# Shaping an antibody Fv against a Bacillota chaperone

The target is a molecular chaperone from Bacillota, or possibly one domain of it. The binding site combines hydrophobic and aromatic side chains on its strands, the nearby N-terminal segment and a charged loop.

Target sequence: MKLSKYEKETIILTNEEDRYYSVYTFNQGLQKRLKNFAERYPECCYLSNSTKEGSETYIIQKGRLSLNLRPPYAKERIQKALETIQMAREEKSKGS

Starting Fv: VH: QVQLVQSGAEVKKPGASVKVSCKASGYTYSYYFLHWVRQAPGQGLEWMGETLMGSRRLTYNEKFKGKATMTRDTSTSTAYMELSSLRSEDTAVYYCTIRGPVDFDRIYWGQGTLVTVSS VL: DIVMTQTPLSLSVTPGQPASISCRSSQSLLGKNGNSNLEWYLQKPGQSPKLLIYKASNRESGVPDRFSGSGSGTDFTLKISRVEAEDVGVYYCFQRYSLPATFGQGTKLEIK

Modelled complex:
Amino acid sequence: MKLSKYEKETIILTNEEDRYYSVYTFNQGLQKRLKNFAERYPECCYLSNSTKEGSETYIIQKGRLSLNLRPPYAKERIQKALETIQMAREEKSKGS
Amino acid sequence: QVQLVQSGAEVKKPGASVKVSCKASGYTYSYYFLHWVRQAPGQGLEWMGETLMGSRRLTYNEKFKGKATMTRDTSTSTAYMELSSLRSEDTAVYYCTIRGPVDFDRIYWGQGTLVTVSS
Amino acid sequence: DIVMTQTPLSLSVTPGQPASISCRSSQSLLGKNGNSNLEWYLQKPGQSPKLLIYKASNRESGVPDRFSGSGSGTDFTLKISRVEAEDVGVYYCFQRYSLPATFGQGTKLEIK
Repeated sequence: MKLSKYEKETIILTNEEDRYYSVYTFNQGLQKRLKNFAERYPECCYLSNSTKEGSETYIIQKGRLSLNLRPPYAKERIQKALETIQMAREEKSKGS
Repeated sequence: QVQLVQSGAEVKKPGASVKVSCKASGYTYSYYFLHWVRQAPGQGLEWMGETLMGSRRLTYNEKFKGKATMTRDTSTSTAYMELSSLRSEDTAVYYCTIRGPVDFDRIYWGQGTLVTVSS
Repeated sequence: DIVMTQTPLSLSVTPGQPASISCRSSQSLLGKNGNSNLEWYLQKPGQSPKLLIYKASNRESGVPDRFSGSGSGTDFTLKISRVEAEDVGVYYCFQRYSLPATFGQGTKLEIK
């Protein structure tokens, strides 16, 4: 059975009681990273399931998986520039 | 304690439709695989399809496309299967079963729903 | 589709004697972690199926140790070392390694 790209999901699951994440994914880049990590640190990460369609499920301990949020590079720089200009305008108007 | 409770037995005439429900309680994850399995009288078990609860993914056994429609209500943790244009050969017990996304070996079955199609 | 073929389809056993049920898959069920994704179920008369064995050889909690599973890849065996009256029912092998998921035809176990 052939799955569409839409059906090839990545799902990261945890709750406030569990001490680990479940990472279910079809994403091959993520699979490679998880595989390498599990080989290096089997006490912290392991492959719990795989399917013929190409999904893999890894269990990884909390604290070993970090989800980083990066601000928009150009938009953030533009907004800071606009704020700086506005502050400079306000300071000049007070000095007049 | 995890429980799957299915709706009660149904008796239907040919051409009607029926909607079977399966409510999960005591299960701690919002995401899990839910399967529908049928068993005609005196016959073996037959996989009908699966849904990944918590996502939009639905996968039907090709044999049952057009006959079965799987839906769900995530607010009540309830899955539904509707059978349309019922015929006598649709008489069967219909089971739901789940397995978790974290531990695929934790498997729970509903009690089954008998659907009888007779004139 | 992965076809699951059980033999025998029916089995009559004297209480206290062993029983053996074979399941062959048309394609390998061997996963990337080295486990074979094969389950055995028992459906007792009038009941829902119950899991006996998962990943080919692991007994589910509460299943008596007279039940054992073996095999890998495509050939699997469920053994009951000493059949008891409560073991009556239909035994199914099952895979969800590949979609669509499939059951074997079932093996009906009866007491002589």

Both the structures and the binding outcomes drawn from them are computed, not measured. Binder residues are marked HC (heavy chain) or LC (light chain) and numbered sequentially along each chain; unmarked residues belong to the target. Each mutant is built on and compared with the current lead, initially the starting Fv.

## The heavy-chain loops and the target's strands

The first mutant is HC Y29N/Y31F/L52H/S55T. Initially, HC Tyr29 hydrogen-bonds to Asp18, HC Tyr31 and HC Leu52 rest against Ile11, and HC Ser55 hydrogen-bonds to Glu9. Predicted affinity is essentially unchanged, so the starting design stays. The Asp18 bond disappears, HC Phe31 shifts to Leu13, and HC Thr55 adds packing against Glu9 and Ile11. Gains and losses may cancel.

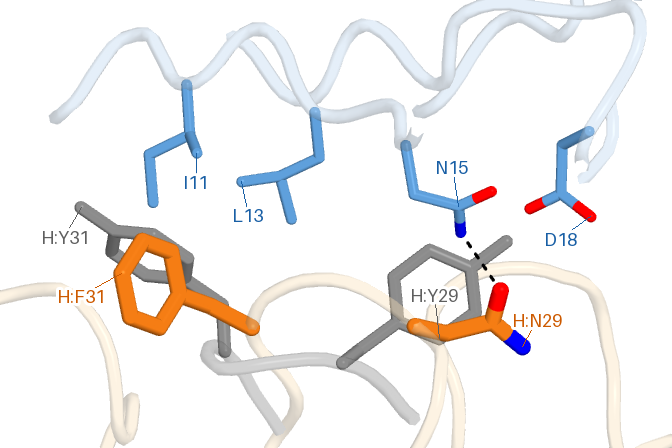
HC Y29N/Y31F near Ile11, Leu13, Asn15 and Asp18, with old side chains gray, new ones orange and target residues blue. Dashes in these pictures mark polar contacts in a single prediction; some don't hold up in repeat predictions, and the text doesn't count them.

HC L34T/P101F/F104L mainly alters CDR-H3. HC Pro101 touches Leu13 and bonds through its backbone to Ser22, HC Phe104 meets Asn49 and Thr57, and HC Leu34 has no stable target contact. Predicted affinity rises, making this the current lead. HC Phe101 spans Ile11, Leu13 and Tyr24, while HC Leu104 retains Asn49. Covering that hydrophobic patch with a ring plausibly outweighs the lost contacts, including hydrogen bonds to Ser22, Asp18 and Leu47, although no mutation is tested alone.

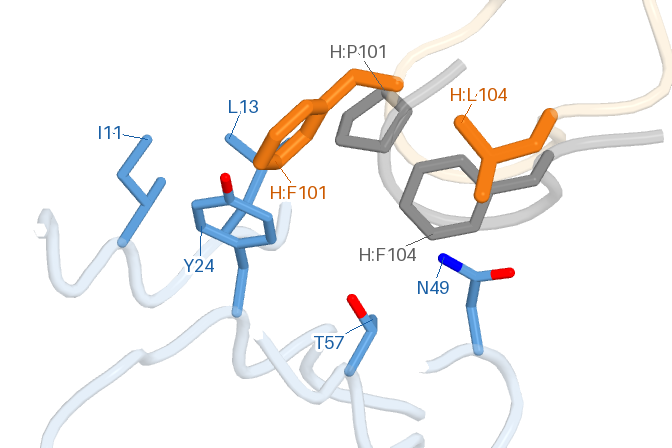
HC P101F/F104L with Ile11, Leu13, Tyr24, Asn49 and Thr57.

Next comes HC Y31F/M53Q/L104I. HC Tyr31 now lies against Ile11 and Leu13, HC Leu104 meets Asn49, and HC Met53 has no consistent target partner. Predicted affinity holds level, and the mutations are not kept. HC Phe31 preserves the packing, suggesting that the hydroxyl is dispensable, while HC Ile104 only grazes Asn49.

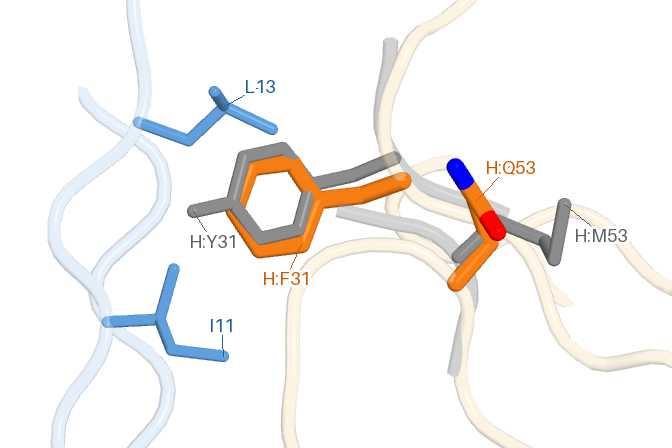
HC Y31F/M53Q shown with Ile11 and Leu13.

## CDR-L3, CDR-H3 and the target's N-terminus

In LC Q27W/L99F/P100E, the outgoing glutamine hydrogen-bonds to Lys52, the leucine contacts Met1 and Glu53, and the proline touches Met1. Predicted affinity is higher, and all three mutations carry forward. LC Phe99 reaches Leu3, Phe26 and Thr51 while keeping a backbone bond to Glu53. LC Trp27 and LC Ile2 lie against Lys52, and LC Glu100 stays on Met1. The larger rings probably bury more surface, including the hydrocarbon stem of Lys52.

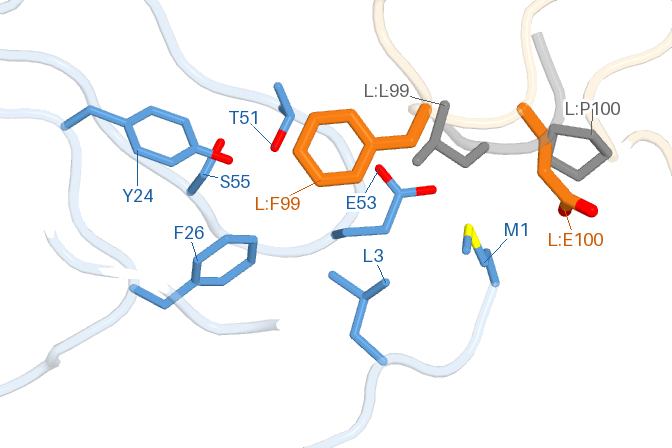
LC L99F/P100E among Met1, Leu3, Phe26, Thr51 and Glu53.

HC R56L/F101L is paired with LC S98R. Beforehand, HC Arg56 leans on Tyr6, HC Phe101 covers the hydrophobic patch, and LC Ser98 touches Lys52 and hydrogen-bonds to Glu53. Predicted affinity falls sharply. No reliable pose emerges, so reduced patch coverage and repulsion between LC Arg98 and Lys52 are only possibilities.

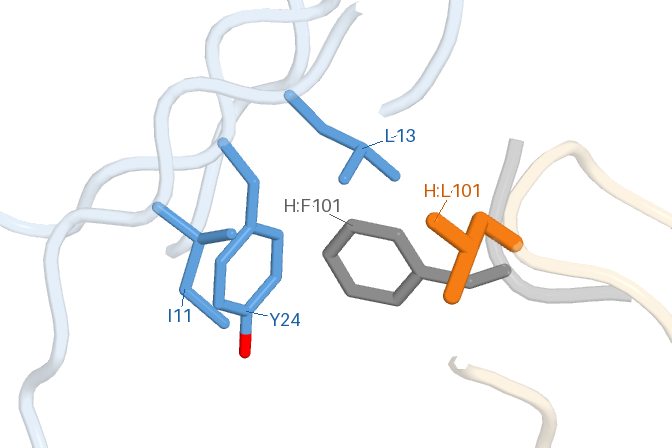
HC F101L overlaid on the current lead's pose beside Ile11, Leu13 and Tyr24.

HC L58F/F101Y with LC R96F/E100Y changes the same patch-covering ring, along with residues that brush Glu7 (HC Leu58), brush Thr51 (LC Arg96) and touch Met1 (LC Glu100). The result is much lower predicted affinity. HC Tyr101 contacts Leu13 and Ser22 but leaves Ile11 and Tyr24, and HC Tyr31 also loses Ile11. The added hydroxyl may fit poorly on this nonpolar surface.

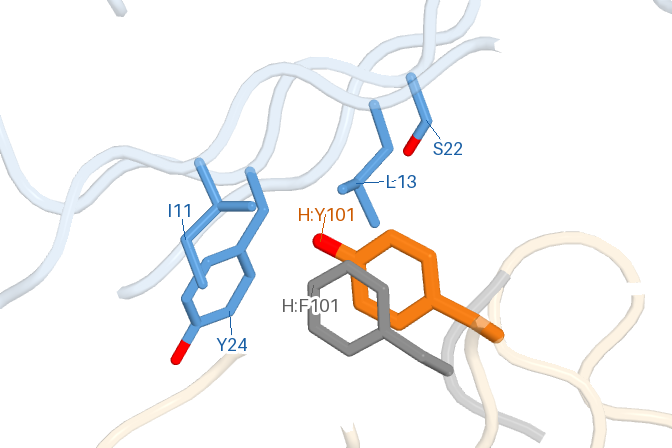
HC F101Y with Ile11, Leu13, Ser22 and Tyr24.

Another mutant combines HC F101V with LC Y97N/F99H/E100Q. Besides the patch and Met1 contacts, this involves LC Tyr97, lying along Ser50, Thr51 and Lys52, and LC Phe99, against Leu3 and Phe26. Predicted affinity drops steeply, and the complex cannot be modelled with confidence. Making several aromatic residues smaller or more polar may remove too much packing.

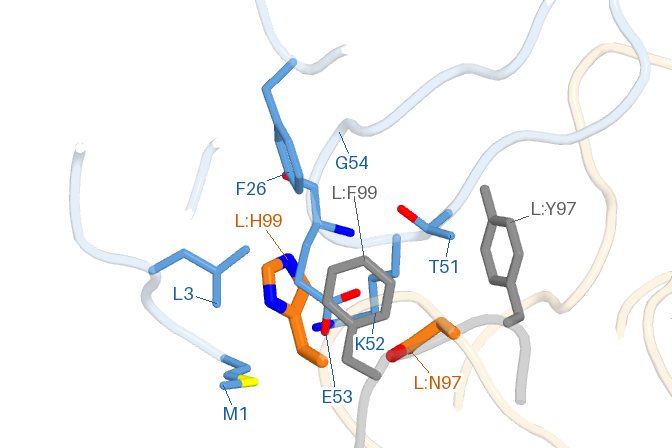
LC Y97N/F99H placed on the current lead's pose near Leu3, Phe26, Thr51, Lys52 and Glu53.

HC L58V/T59L/F101T replaces residues that respectively graze Glu7, touch Met1 and cover the hydrophobic patch. Predicted affinity is lower. HC Leu59 gains Leu3, but HC Thr101 only skims Leu13, Ser22 and Thr57. Threonine seems too small to replace the ring, despite contacts gained elsewhere.

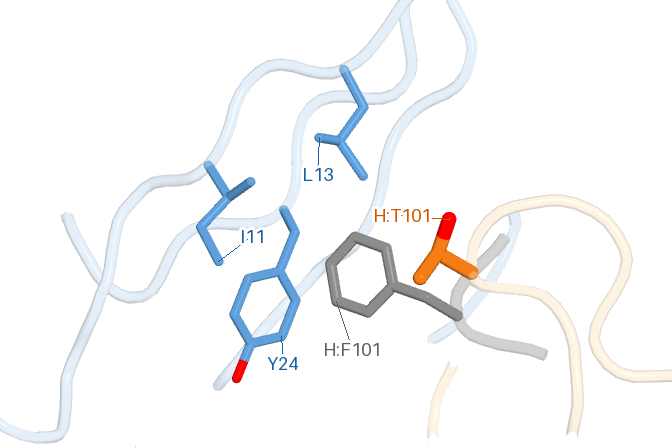
HC F101T beside Ile11, Leu13 and Tyr24.

## CDR-L1 and the heavy-chain flank

HC Y31N/F101S with LC K32G/N33I alters both rings on Ile11 and Leu13, plus CDR-L1. There, LC Lys32 contacts Ser50 and forms a salt bridge with Glu56, while LC Asn33 touches Leu47 and hydrogen-bonds to the Ser48 backbone. Predicted affinity falls a long way. The salt bridge and Ser48 bond vanish, and neither new HC residue reaches Ile11, so both chains probably contribute to the loss.

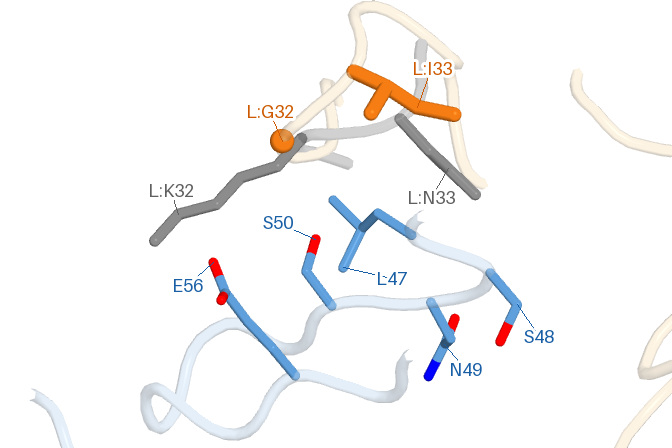
LC K32G/N33I with Leu47, Ser48, Ser50 and Glu56.

In HC L52W/R57K with LC N33H/S98D, the original HC residues make only glancing contacts around Glu9, whereas the LC residues hydrogen-bond to Ser48 and Glu53. Predicted affinity is far lower, with no dependable pose to explain why. One possibility is that LC Asp98 repels Glu53.

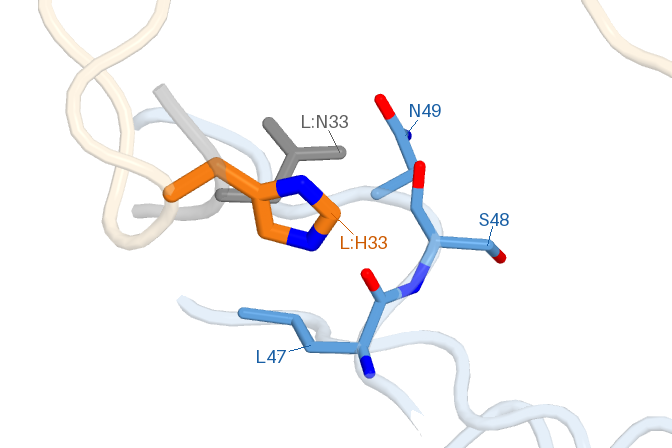
LC N33H near Leu47, Ser48 and Asn49.

HC Y31H/R57D/L104S replaces the tyrosine on Ile11 and Leu13, an arginine skimming Glu7, Glu9 and Tyr24, and the leucine on Asn49. Predicted affinity falls. HC His31 keeps only Leu13, and the other two lose stable contact. Reduced packing is a likely cause, perhaps compounded by placing aspartate near the target's glutamates.

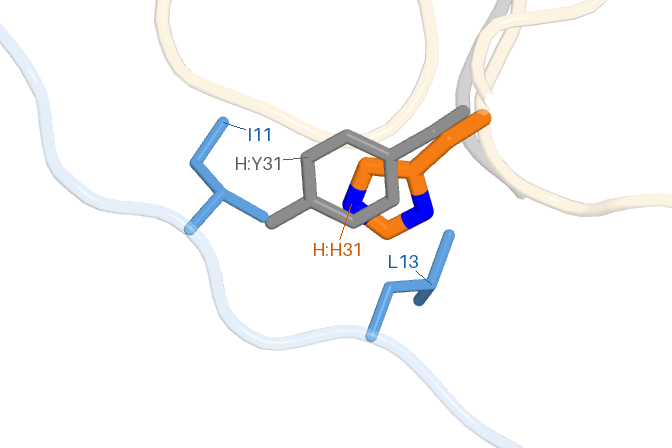
HC Y31H beside Ile11 and Leu13.

HC F101I with LC K32S/N33W revisits the hydrophobic patch, the Glu56 salt bridge and the Ser48 bond. This mutant has much lower predicted affinity. HC Ile101 misses Ile11, and LC Ser32 offers Glu56 only a neutral hydrogen bond. LC Trp33 reaches Lys35, Ala38 and Tyr58 but gives up Ser48. Extra peripheral contact apparently cannot repay these losses.

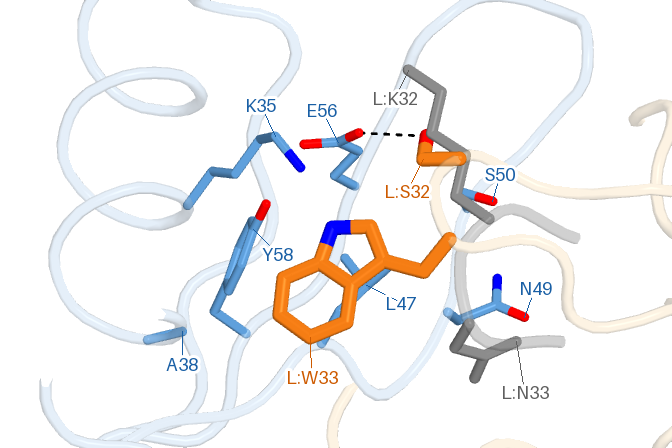
LC K32S/N33W among Lys35, Ala38, Leu47, Ser50, Glu56 and Tyr58.

In HC Y31F/F33Y/G54Y/R56I, the old tyrosine touches Ile11 and Leu13 and the arginine touches Tyr6; the other two lack stable target contacts. Predicted affinity rises, and this becomes the current lead. HC Ile56 keeps Tyr6, adds Glu7 and makes a backbone hydrogen bond to Glu9. HC Phe31 preserves its packing, HC Tyr33 grazes Tyr24, and HC Tyr54 finds no steady partner. Better seating of CDR-H2 is a plausible reason, though the mutations' effects cannot be separated.

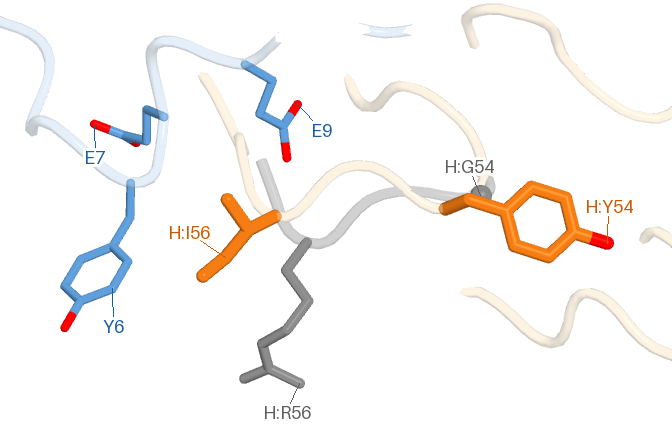
HC G54Y/R56I with Tyr6, Glu7 and Glu9.

## The light chain along Ser50 to Glu53

HC Y29F accompanies LC R96W/S98I. HC Tyr29 brushes Asn15 and Asp18, LC Arg96 brushes Thr51, and LC Ser98 touches Lys52 and bonds to Glu53. Predicted affinity drops greatly, and the pose becomes uncertain. Isoleucine's side chain cannot reproduce serine's hydrogen bond, which may contribute.

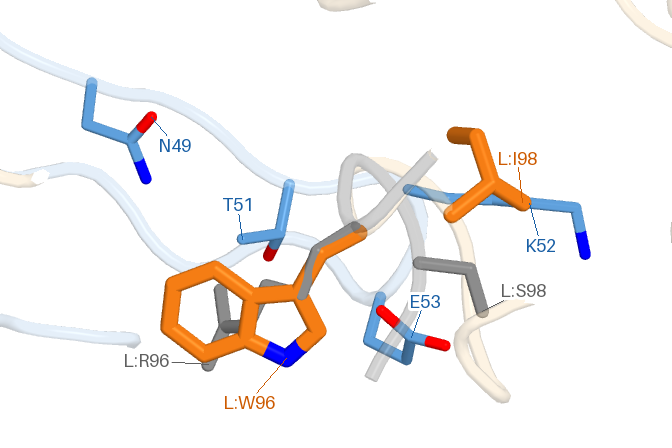
LC R96W/S98I superimposed on the current lead's pose near Asn49, Thr51, Lys52 and Glu53.

HC Y33R with LC N33A/Y97R changes a tyrosine grazing Tyr24, the asparagine now bonded to the backbones of Leu47 and Ser48, and the tyrosine along Ser50 to Lys52. Predicted affinity is far lower. LC Ala33 loses those bonds, while LC Arg97 gains hydrogen bonds to Ser50 but packs only against Thr51. A flexible cation may substitute poorly for a flat ring beside Lys52.

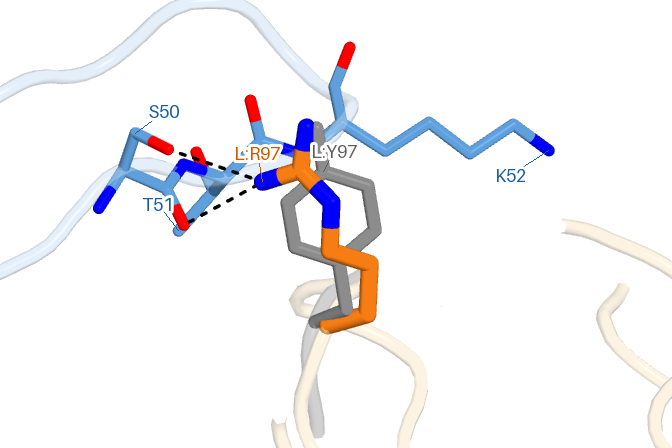
LC Y97R along Ser50, Thr51 and Lys52.

HC T59W with LC K32N/Y97L replaces the threonine on Met1, the lysine paired with Glu56 and that same LC tyrosine. Predicted affinity falls steeply. HC Trp59 gains Leu3 as LC Phe99 loses it, LC Asn32 trades the salt bridge for a hydrogen bond, and LC Leu97 misses Ser50. Lost charge pairing and ring coverage probably both matter.

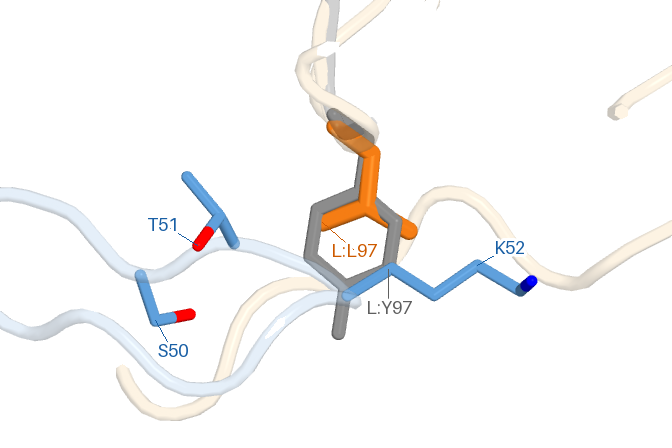
LC Y97L beside Ser50, Thr51 and Lys52.

## The whole interface

The best design carries HC Y31F/F33Y/L34T/G54Y/R56I/P101F/F104L and LC Q27W/L99F/P100E. Its predicted affinity is far higher than the starting Fv's, and its interface is modelled with confidence.

Final Fv: VH: QVQLVQSGAEVKKPGASVKVSCKASGYTYSFYYTHWVRQAPGQGLEWMGETLMYSIRLTYNEKFKGKATMTRDTSTSTAYMELSSLRSEDTAVYYCTIRGFVDLDRIYWGQGTLVTVSS VL: DIVMTQTPLSLSVTPGQPASISCRSSWSLLGKNGNSNLEWYLQKPGQSPKLLIYKASNRESGVPDRFSGSGSGTDFTLKISRVEAEDVGVYYCFQRYSFEATFGQGTKLEIK

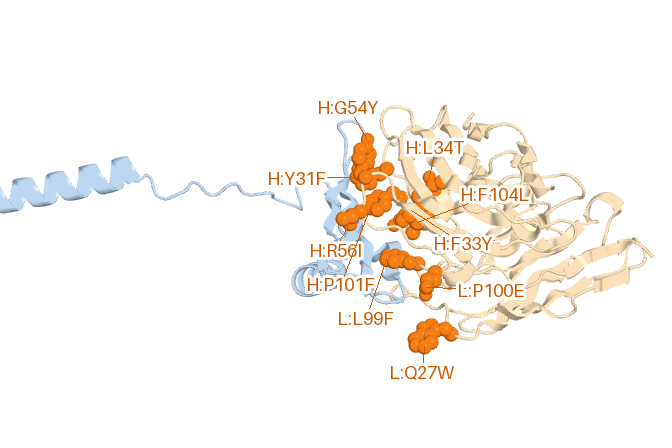
The final complex, with the target pale blue, the binder pale orange and side chains that differ from the start as orange spheres.

Because mutations always come in groups, preferences at single positions are inferences. The predictions favor phenylalanine at HC 101 over Ile11, Leu13 and Tyr24, supported by phenylalanine or tyrosine at HC 31. They also favor phenylalanine at LC 99 against Leu3 and Phe26, tryptophan at LC 27 beside Lys52, and isoleucine at HC 56 against Tyr6.

Around this packing, the predictions favor keeping LC Tyr97 along Ser50 to Lys52, a positive LC Lys32 opposite Glu56, LC Asn33 bonded to the target backbone, and a small hydrogen-bonding LC Ser98 at Glu53. They argue against smaller or more polar side chains at HC 101, bulky or charged ones at LC 98, and trading the light chain's salt bridge and hydrogen bonds for extra contact at the rim.